Designing a minibinder against RecX

The surface in question lies on the regulatory protein RecX from Pyramidobacter, where helices and loops present greasy side chains among charged ones. A 67-residue minibinder covers it with its first and third helices. All structures and binding effects here are computed, and none is measured.

Target sequence: MKEERSLPFSALPDEDMKWESVLIRLVSTPRTRKELARKLRERRCPEEKAAELLDRFEEIGMIDDRAYALLYVDSKRDFGLRRLRDELRARGVSHADIDDALAESGIDEAERALRLARQWGNQRGMTPQKLDARLRRRGFSSSAVRKAFSQLHEELENFRSLGEGTGGDEE

Starting binder: MEKEIIKKIKYLKNRAMSGDDSEEVEKEAKDLIEEIKENKLSSFLLELGYVLLDYVEFIKKFKKEFE

Predicted structure:
């Protein structure tokens, strides 16, 4: 009869300090708010308490999805904009934070595409169609690929022009 | 005082993420930890200071891998 009242399971006295300690350790490396929320949920942190702590840590700057996005963009130098956005969205970064990070990084998608086109274009069996497909799979836009190919073509024409000025007697 | 320390932590973290001078940021983080100790501020702030230092060291290592 009195078992219901005499057997309450209650949290330890320092429950808030427990969750703060967990979160403090998790923010020693860059993580998104979504990932941190998931890790707290996996540890059975109540949803309202988790939101409170995440808000607090975000306010003091220990959670910063925009800064995370900037670091991600700098680390994935072989990805085009579409893939960078998709990967960051999957990690829970807002569109606004993604846009801000891309603007701050100064990313030049066409320049990234050109660097890869130079690198991959020298591989045996590579064709323009295969190169385009490979770049598209990495998330590069049509416009970035087109600009990269135009620049690469101009580089080859300048080289060919130099050589033709010395021996252009064959057709 | 604690609000001011929290603002400094946020500032230093942002400099580590966006700035190139991680040696200077690391030094300032260590100085901040000593300020927290000297003023006998909360253990939470002290732990936050050490986490900031670990964060700065992680960013230094991460950036070197991409150079």
């Amino acid at each position: 009869m009195k078992e219901e009242r005499s057997l309450p399971f209650s949290a330890l006295p320092d429950e808030d300090m427990k969750w703060e300690s967990v979160l403090i350790r998790l923010v020693s490396t860059p993580r998104t708010r979504k990932e941190l929320a998931r890790k707290l949920r996996e540890r059975r942190c109540p949803e309202e308490k988790a939101a409170e702590l995440l808000d607090r840590f975000e306010e003091i700057g220990m959670i910063d999805d925009r800064a995370y996005a900037l670091l991600y963009v700098d680390s994935k130098r072989d990805f085009g904009l579409r893939r960078l956005r998709d990967e960051l969205r999957a990690r829970g970064v807002s569109h606004a934070d993604i846009d801000d990070a891309l603007a701050e990084s100064g990313i030049d998608e066409a320049e990234r595409a050109l660097r890869l086109a130079r690198q991959w274009g020298n591989q045996r069996g590579m064709t323009p169609q295969k190169l385009d497909a490979r770049l598209r799979r990495r998330g590069f836009s049509s416009s970035a690929v087109r600009k990269a190919f135009s620049q690469l073509h101009e580089e080859l024409e300048n080289f060919r022009s130099l050589g033709e000025g010395t021996g252009g007697d064959e057709e | 005082m604690e609000k001011e320390i929290i603002k400094k932590i946020k500032y230093l973290k942002n400099r580590a993420m966006s700035g190139d001078d991680s040696e200077e940021v690391e030094k300032e983080a260590k100085d901040l930890i000593e300020e927290i100790k000297e003023n006998k501020l909360s253990s939470f702030l002290l732990e936050l200071g050490y986490v900031l230092l670990d964060y700065v060291e992680f960013i230094k290592k991460f950036k070197k891998e991409f150079e």

Each mutant is built on the best design so far and compared with it. Edited residues belong to the binder, and the residues they contact belong to the target.

Problem. Ser18 has no steady contact, and Phe58 rests on Thr29 and Pro30. What follows from glutamine in place of Ser18 and tyrosine in place of Phe58?

Solution. Predicted affinity holds level, and neither edit is kept. Tyrosine preserves the ring's contacts, while glutamine only grazes Glu104.

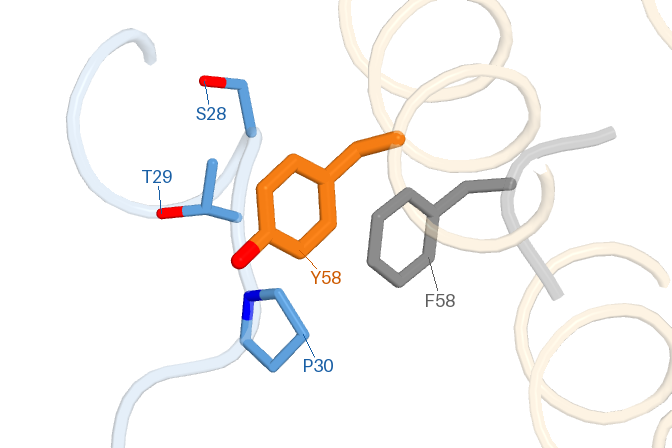
Tyrosine in place of Phe58 near Ser28, Thr29 and Pro30, with the old side chain gray, the new one orange and target residues blue. Dashes in these pictures mark polar contacts in a single prediction; the text counts only contacts that most of the models share.

Problem. Met17 lies against Ala67 and Leu71. What about serine in place of Met17, with arginine in place of the unengaged Ser18?

Solution. The pair is predicted to improve binding greatly and is carried forward. Serine only brushes methionine's partners, while arginine forms a salt bridge with Glu104. Charge pairing and reduced crowding may both contribute.

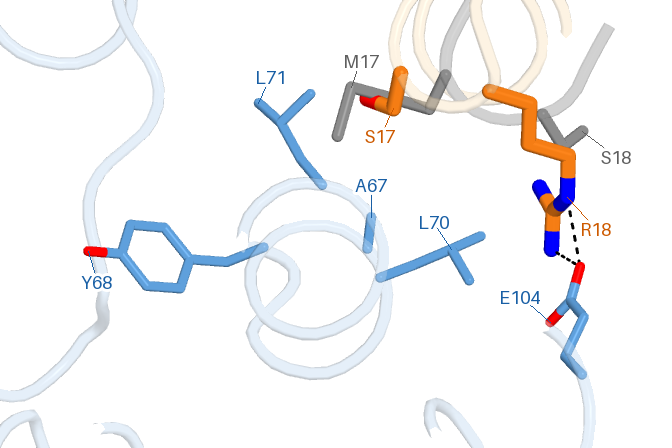
Serine in place of Met17 and arginine in place of Ser18, with target Ala67, Tyr68, Leu70, Leu71 and Glu104.

Problem. Lys40, in a loop, has no lasting contact. Does serine in place of Lys40 matter?

Solution. Computed binding is essentially unchanged, so lysine stays. Serine also makes no steady contact.

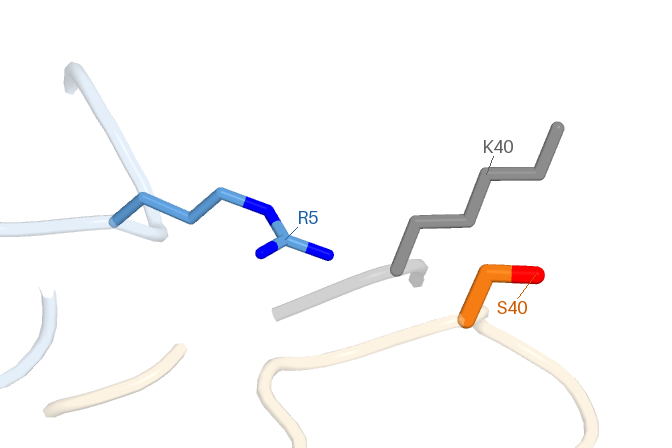
Serine in place of Lys40, with target Arg5.

Problem. The next loop residues also stand clear of the target. What comes of methionine in place of Leu41 and alanine in place of Ser42?

Solution. Predicted affinity falls, and both edits are dropped. Neither new residue engages the target, so the contacts leave this unexplained.

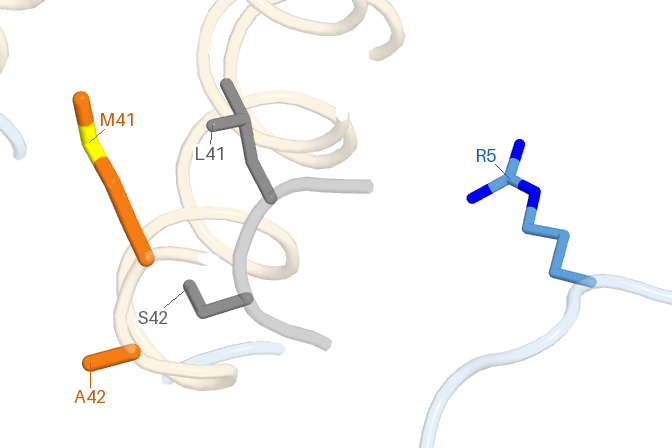
Methionine in place of Leu41 and alanine in place of Ser42, with target Arg5.

Problem. Phe44 touches Glu20 and Phe57, and Val51 meets Ile24, Val27 and Ser28. How do glutamate in place of Phe44 and tryptophan in place of Val51 fare?

Solution. This mutant is expected to be a much weaker binder and is set aside. It cannot be placed reliably on the target, so repulsion from Glu20 and crowding by tryptophan are only guesses.

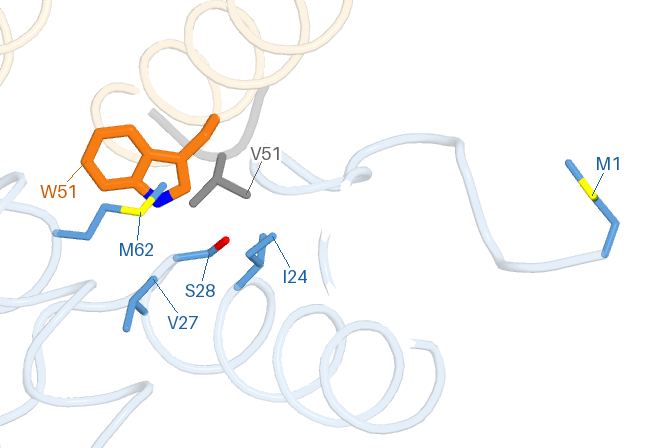
Tryptophan in place of Val51, with target Met1, Ile24, Val27, Ser28 and Met62.

Problem. Lys13 hydrogen-bonds to the Gly61 backbone and leans on Gly61 and Met62. What does histidine in place of Lys13 do?

Solution. Computed binding goes up, and the edit is kept. Histidine retains the hydrogen bond and the Met62 contact, perhaps more cheaply because it has less flexibility to lose.

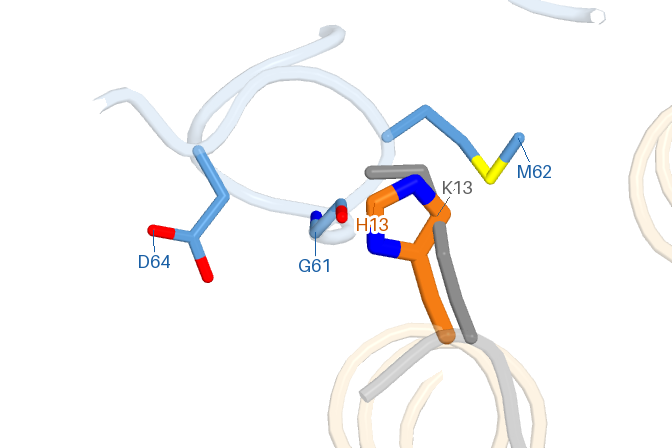
Histidine in place of Lys13, with target Gly61, Met62 and Asp64.

Problem. Phe66 sits against Ser75. What happens with asparagine in place of Phe66?

Solution. Predicted affinity rises, making this the best design so far. The backbone of residue 66 now hydrogen-bonds to Arg77, and this polar edge probably suits asparagine better than a greasy ring.

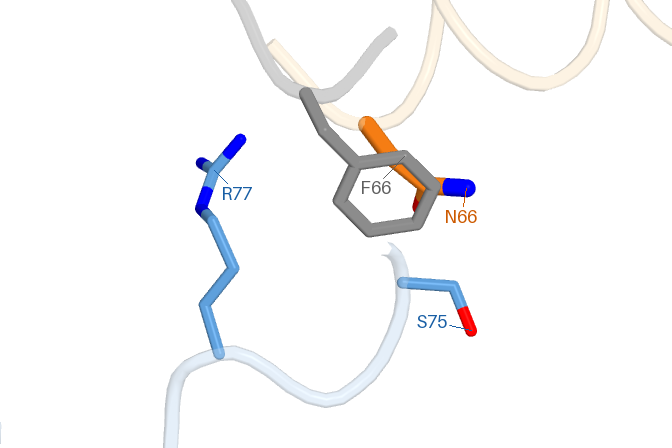
Asparagine in place of Phe66, with target Ser75 and Arg77.

Problem. Phe58 still covers Thr29 and Pro30. What is the effect of glutamate in place of Phe58?

Solution. The edit is predicted to impair binding and is discarded. Glutamate touches only Thr29, and the binder's Lys63 loses its salt bridge with Asp74. Partly burying a charge here is probably costly.

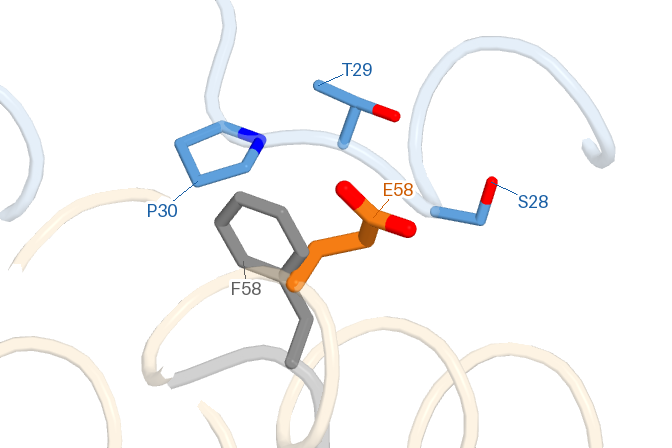
Glutamate in place of Phe58, with target Ser28, Thr29 and Pro30.

Problem. Ser17 skims Ala67 and Leu71. What if we put methionine in place of Ser17?

Solution. Computed binding goes down sharply, so serine remains. Methionine presses on Ala67 and Tyr68, yet its bulk may hinder seating, at least beside the binder's Arg18. More contact need not mean a better fit.

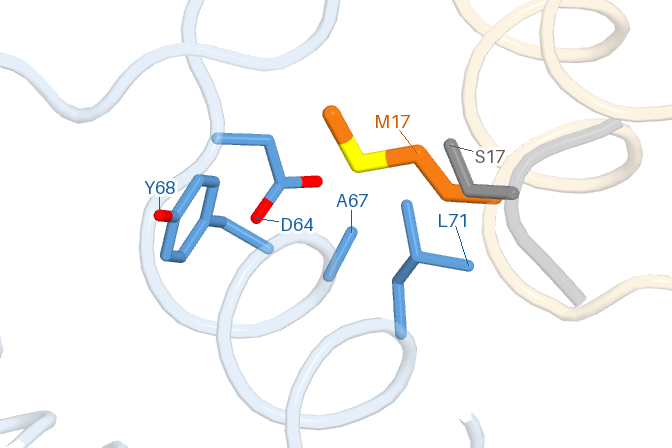
Methionine in place of Ser17, with target Asp64, Ala67, Tyr68 and Leu71.

Problem. Tyr55 spans Ser28, Thr29 and Pro30. How does leucine in place of Tyr55 compare?

Solution. Predicted affinity falls steeply, and tyrosine is retained. Leucine reaches the same residues, but the binder's Arg18 leaves Leu70 and its Leu48 leaves Ile24. The broad ring may set how the whole binder sits.

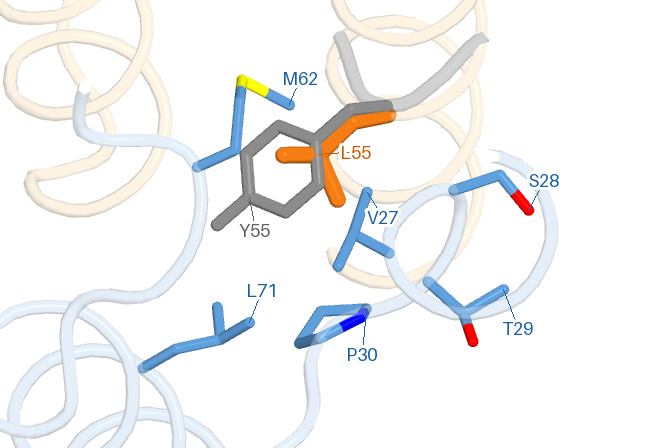
Leucine in place of Tyr55, with target Val27, Ser28, Thr29, Pro30, Met62 and Leu71.

Problem. Ser43 has no regular partner. What about glutamate in place of Ser43?

Solution. Computed binding hardly moves, and the edit is not kept. Glutamate finds no partner either.

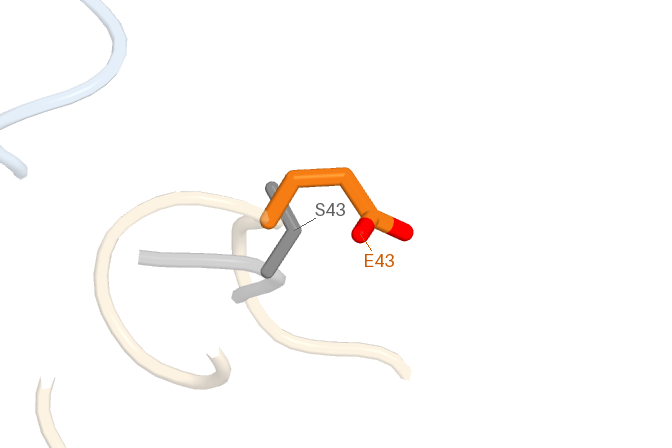
Glutamate in place of Ser43, with no target residue close enough to draw.

Problem. Val51 contacts Ile24, Val27 and Ser28, while Lys63 pairs with Asp74. What follows from alanine in place of Val51 and tyrosine in place of Lys63?

Solution. The mutant is expected to be a stronger binder, and both edits go forward. Alanine touches just Ile24, and tyrosine trades the salt bridge for packing on Leu71. The binder's Phe44 gains Ile24 and Ile60, suggesting closer seating, though neither edit can be credited alone.

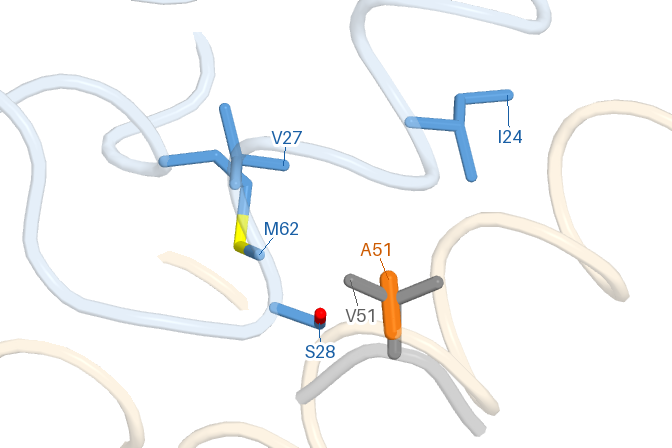
Alanine in place of Val51, with target Ile24, Val27, Ser28 and Met62.

Problem. Glu47 and Ala51 both touch Ile24. What do asparagine in place of Glu47 and valine in place of Ala51 bring?

Solution. Together they are predicted to impair binding and are dropped. Asparagine scarcely reaches Ile24. Valine regains Val27 and Ser28, but the binder's Tyr55 loses a backbone hydrogen bond with Ser28, so valine may prop the helix away.

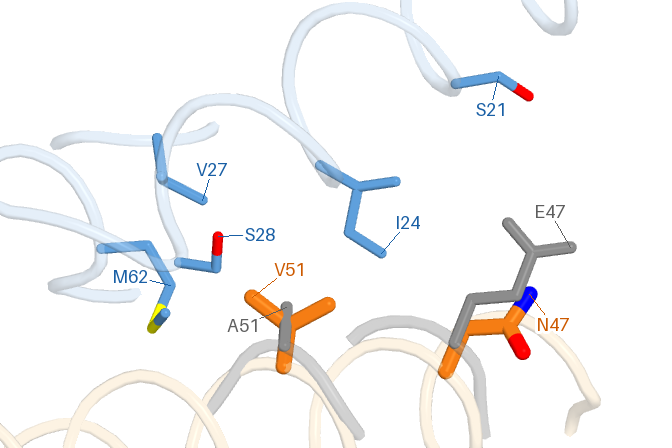
Valine in place of Ala51 and asparagine in place of Glu47, with target Ser21, Ile24, Val27, Ser28 and Met62.

Problem. His13 bonds to the Gly61 backbone and rests on Met62. What happens with serine in place of His13?

Solution. Predicted affinity falls a long way, so histidine stays. Serine keeps the hydrogen bond but misses Met62, implying that the bond alone is insufficient.

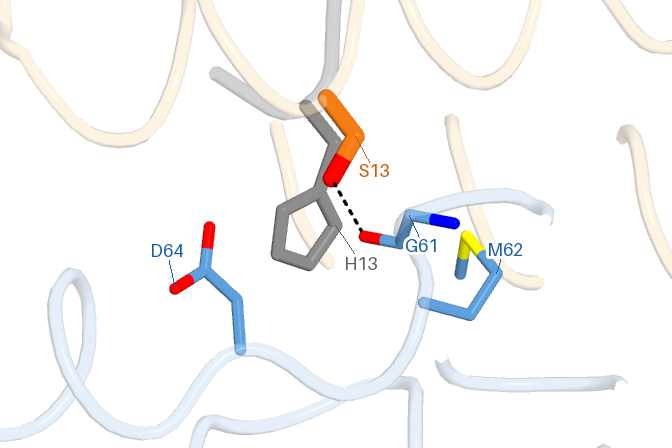
Serine in place of His13, with target Gly61, Met62 and Asp64.

Problem. Phe44 nestles among Glu20, Ile24, Phe57 and Ile60, and Leu52 touches Met62. How do tyrosine in place of Phe44 and arginine in place of Leu52 fare?

Solution. Computed binding goes far down, and neither is kept. Tyrosine loses Phe57 and Ile60. Arginine bonds to the Val27 backbone and touches Met62, but the binder's Ile9, His13 and Leu48 all lose that methionine. Either polar group could disrupt this greasy patch.

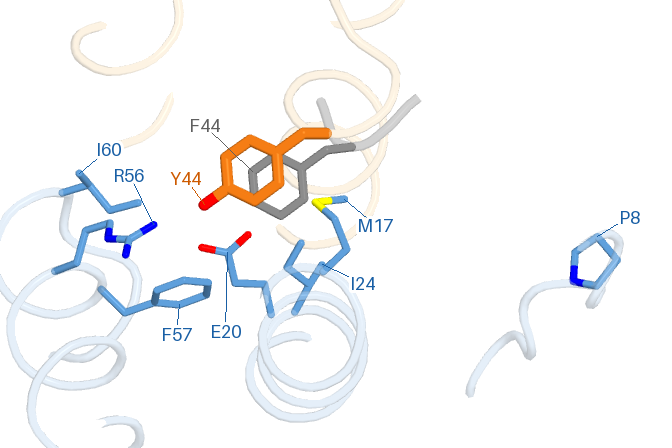
Tyrosine in place of Phe44, with target Pro8, Met17, Glu20, Ile24, Arg56, Phe57 and Ile60.

Problem. Arg18 pairs with Glu104 and lies on Leu70, near the like-charged Arg66, while Leu48 covers Ile60 and Met62. What about lysine in place of Arg18 and glycine in place of Leu48?

Solution. A much weaker binder is expected, and the mutant is set aside. Lysine keeps Glu104 and Leu70, whereas glycine hardly touches anything. Glycine is the likelier cause, removing packing and tending to loosen helices, but it is not tested alone.

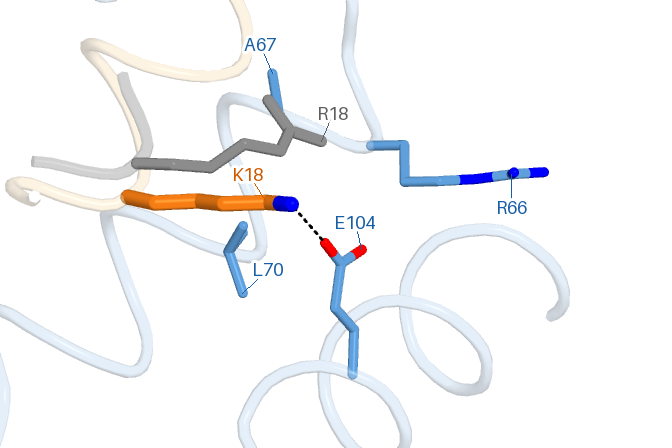
Lysine in place of Arg18, with target Arg66, Ala67, Leu70 and Glu104.

Problem. Ser43 remains unengaged, and Phe58 lies on Thr29 and Pro30. What comes of proline in place of Ser43 and leucine in place of Phe58?

Solution. Predicted affinity is about the same, and neither edit is adopted. Proline makes no steady contact. Leucine touches only Thr29, as glutamate did, suggesting that nonpolar character matters more here than reaching Pro30.

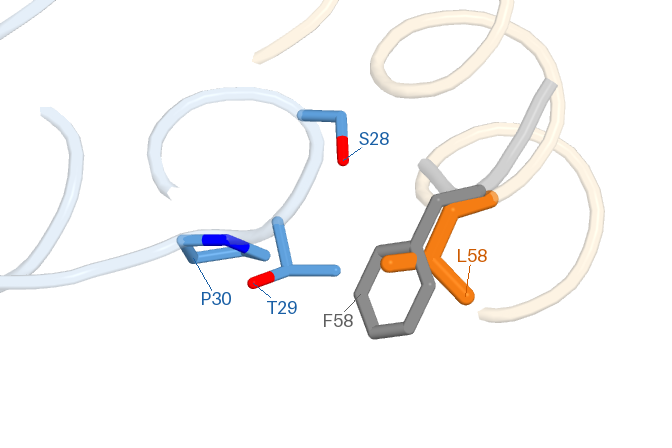
Leucine in place of Phe58, with target Ser28, Thr29 and Pro30.

Problem. With both rings seated as before, what do tryptophan in place of Phe44 and glutamine in place of Phe58 do?

Solution. Computed binding goes down, and both are discarded. Tryptophan merely brushes Ile24 and Arg56, perhaps too large for phenylalanine's niche. Glutamine hydrogen-bonds to Thr29 and the Ser28 backbone, apparently without making up for lost packing.

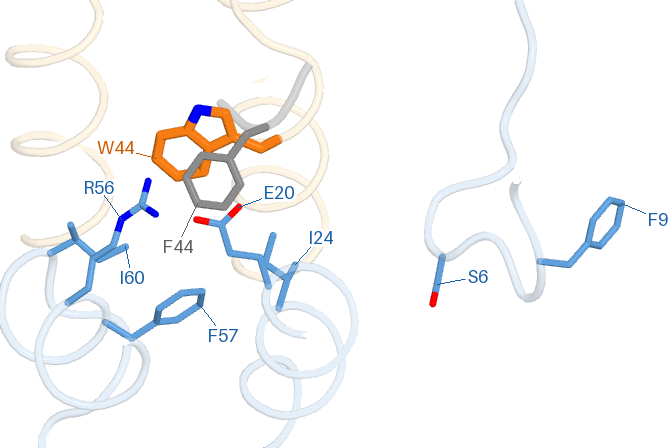
Tryptophan in place of Phe44, with target Ser6, Phe9, Glu20, Ile24, Arg56, Phe57 and Ile60.

The best design overall is the mutant that introduced Ala51 and Tyr63, and it also carries His13, Ser17, Arg18 and Asn66. It is predicted to bind far more strongly than the start, with a confidently modelled interface.

Final binder: MEKEIIKKIKYLHNRASRGDDSEEVEKEAKDLIEEIKENKLSSFLLELGYALLDYVEFIKKFYKENE

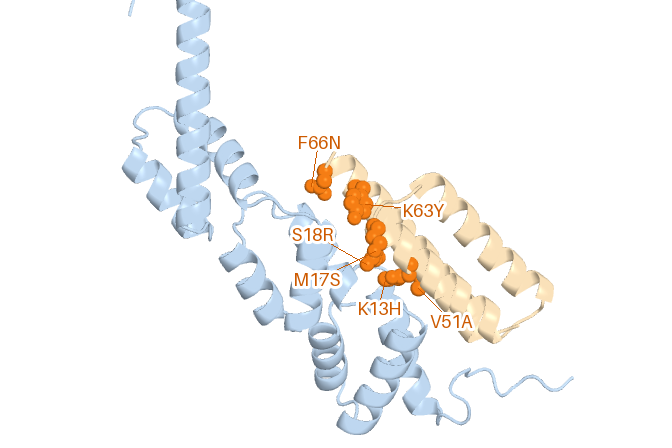
The final complex, with the target pale blue, the binder pale orange and side chains that differ from the start as orange spheres.

What does this target want? The predictions favor nonpolar cover for its Ile24, Phe57, Ile60 and Met62, supplied by the binder's Phe44, Leu48 and Leu52, along with His13 to combine packing with a hydrogen bond to Gly61. They favor tyrosine at binder position 55 and a largely nonpolar side chain at 58 over the target's Thr29 and Pro30, a small residue at 17 and a polar one at 66. With less certainty, because these edits came in pairs, they favor a positive charge at 18 facing the target's Glu104, alanine at 51 and tyrosine at 63 against the target's Leu71. They argue against bulk at 17 and probably 51, negative charge at 58, and shrinking the side chains at 13, 55 and probably 48.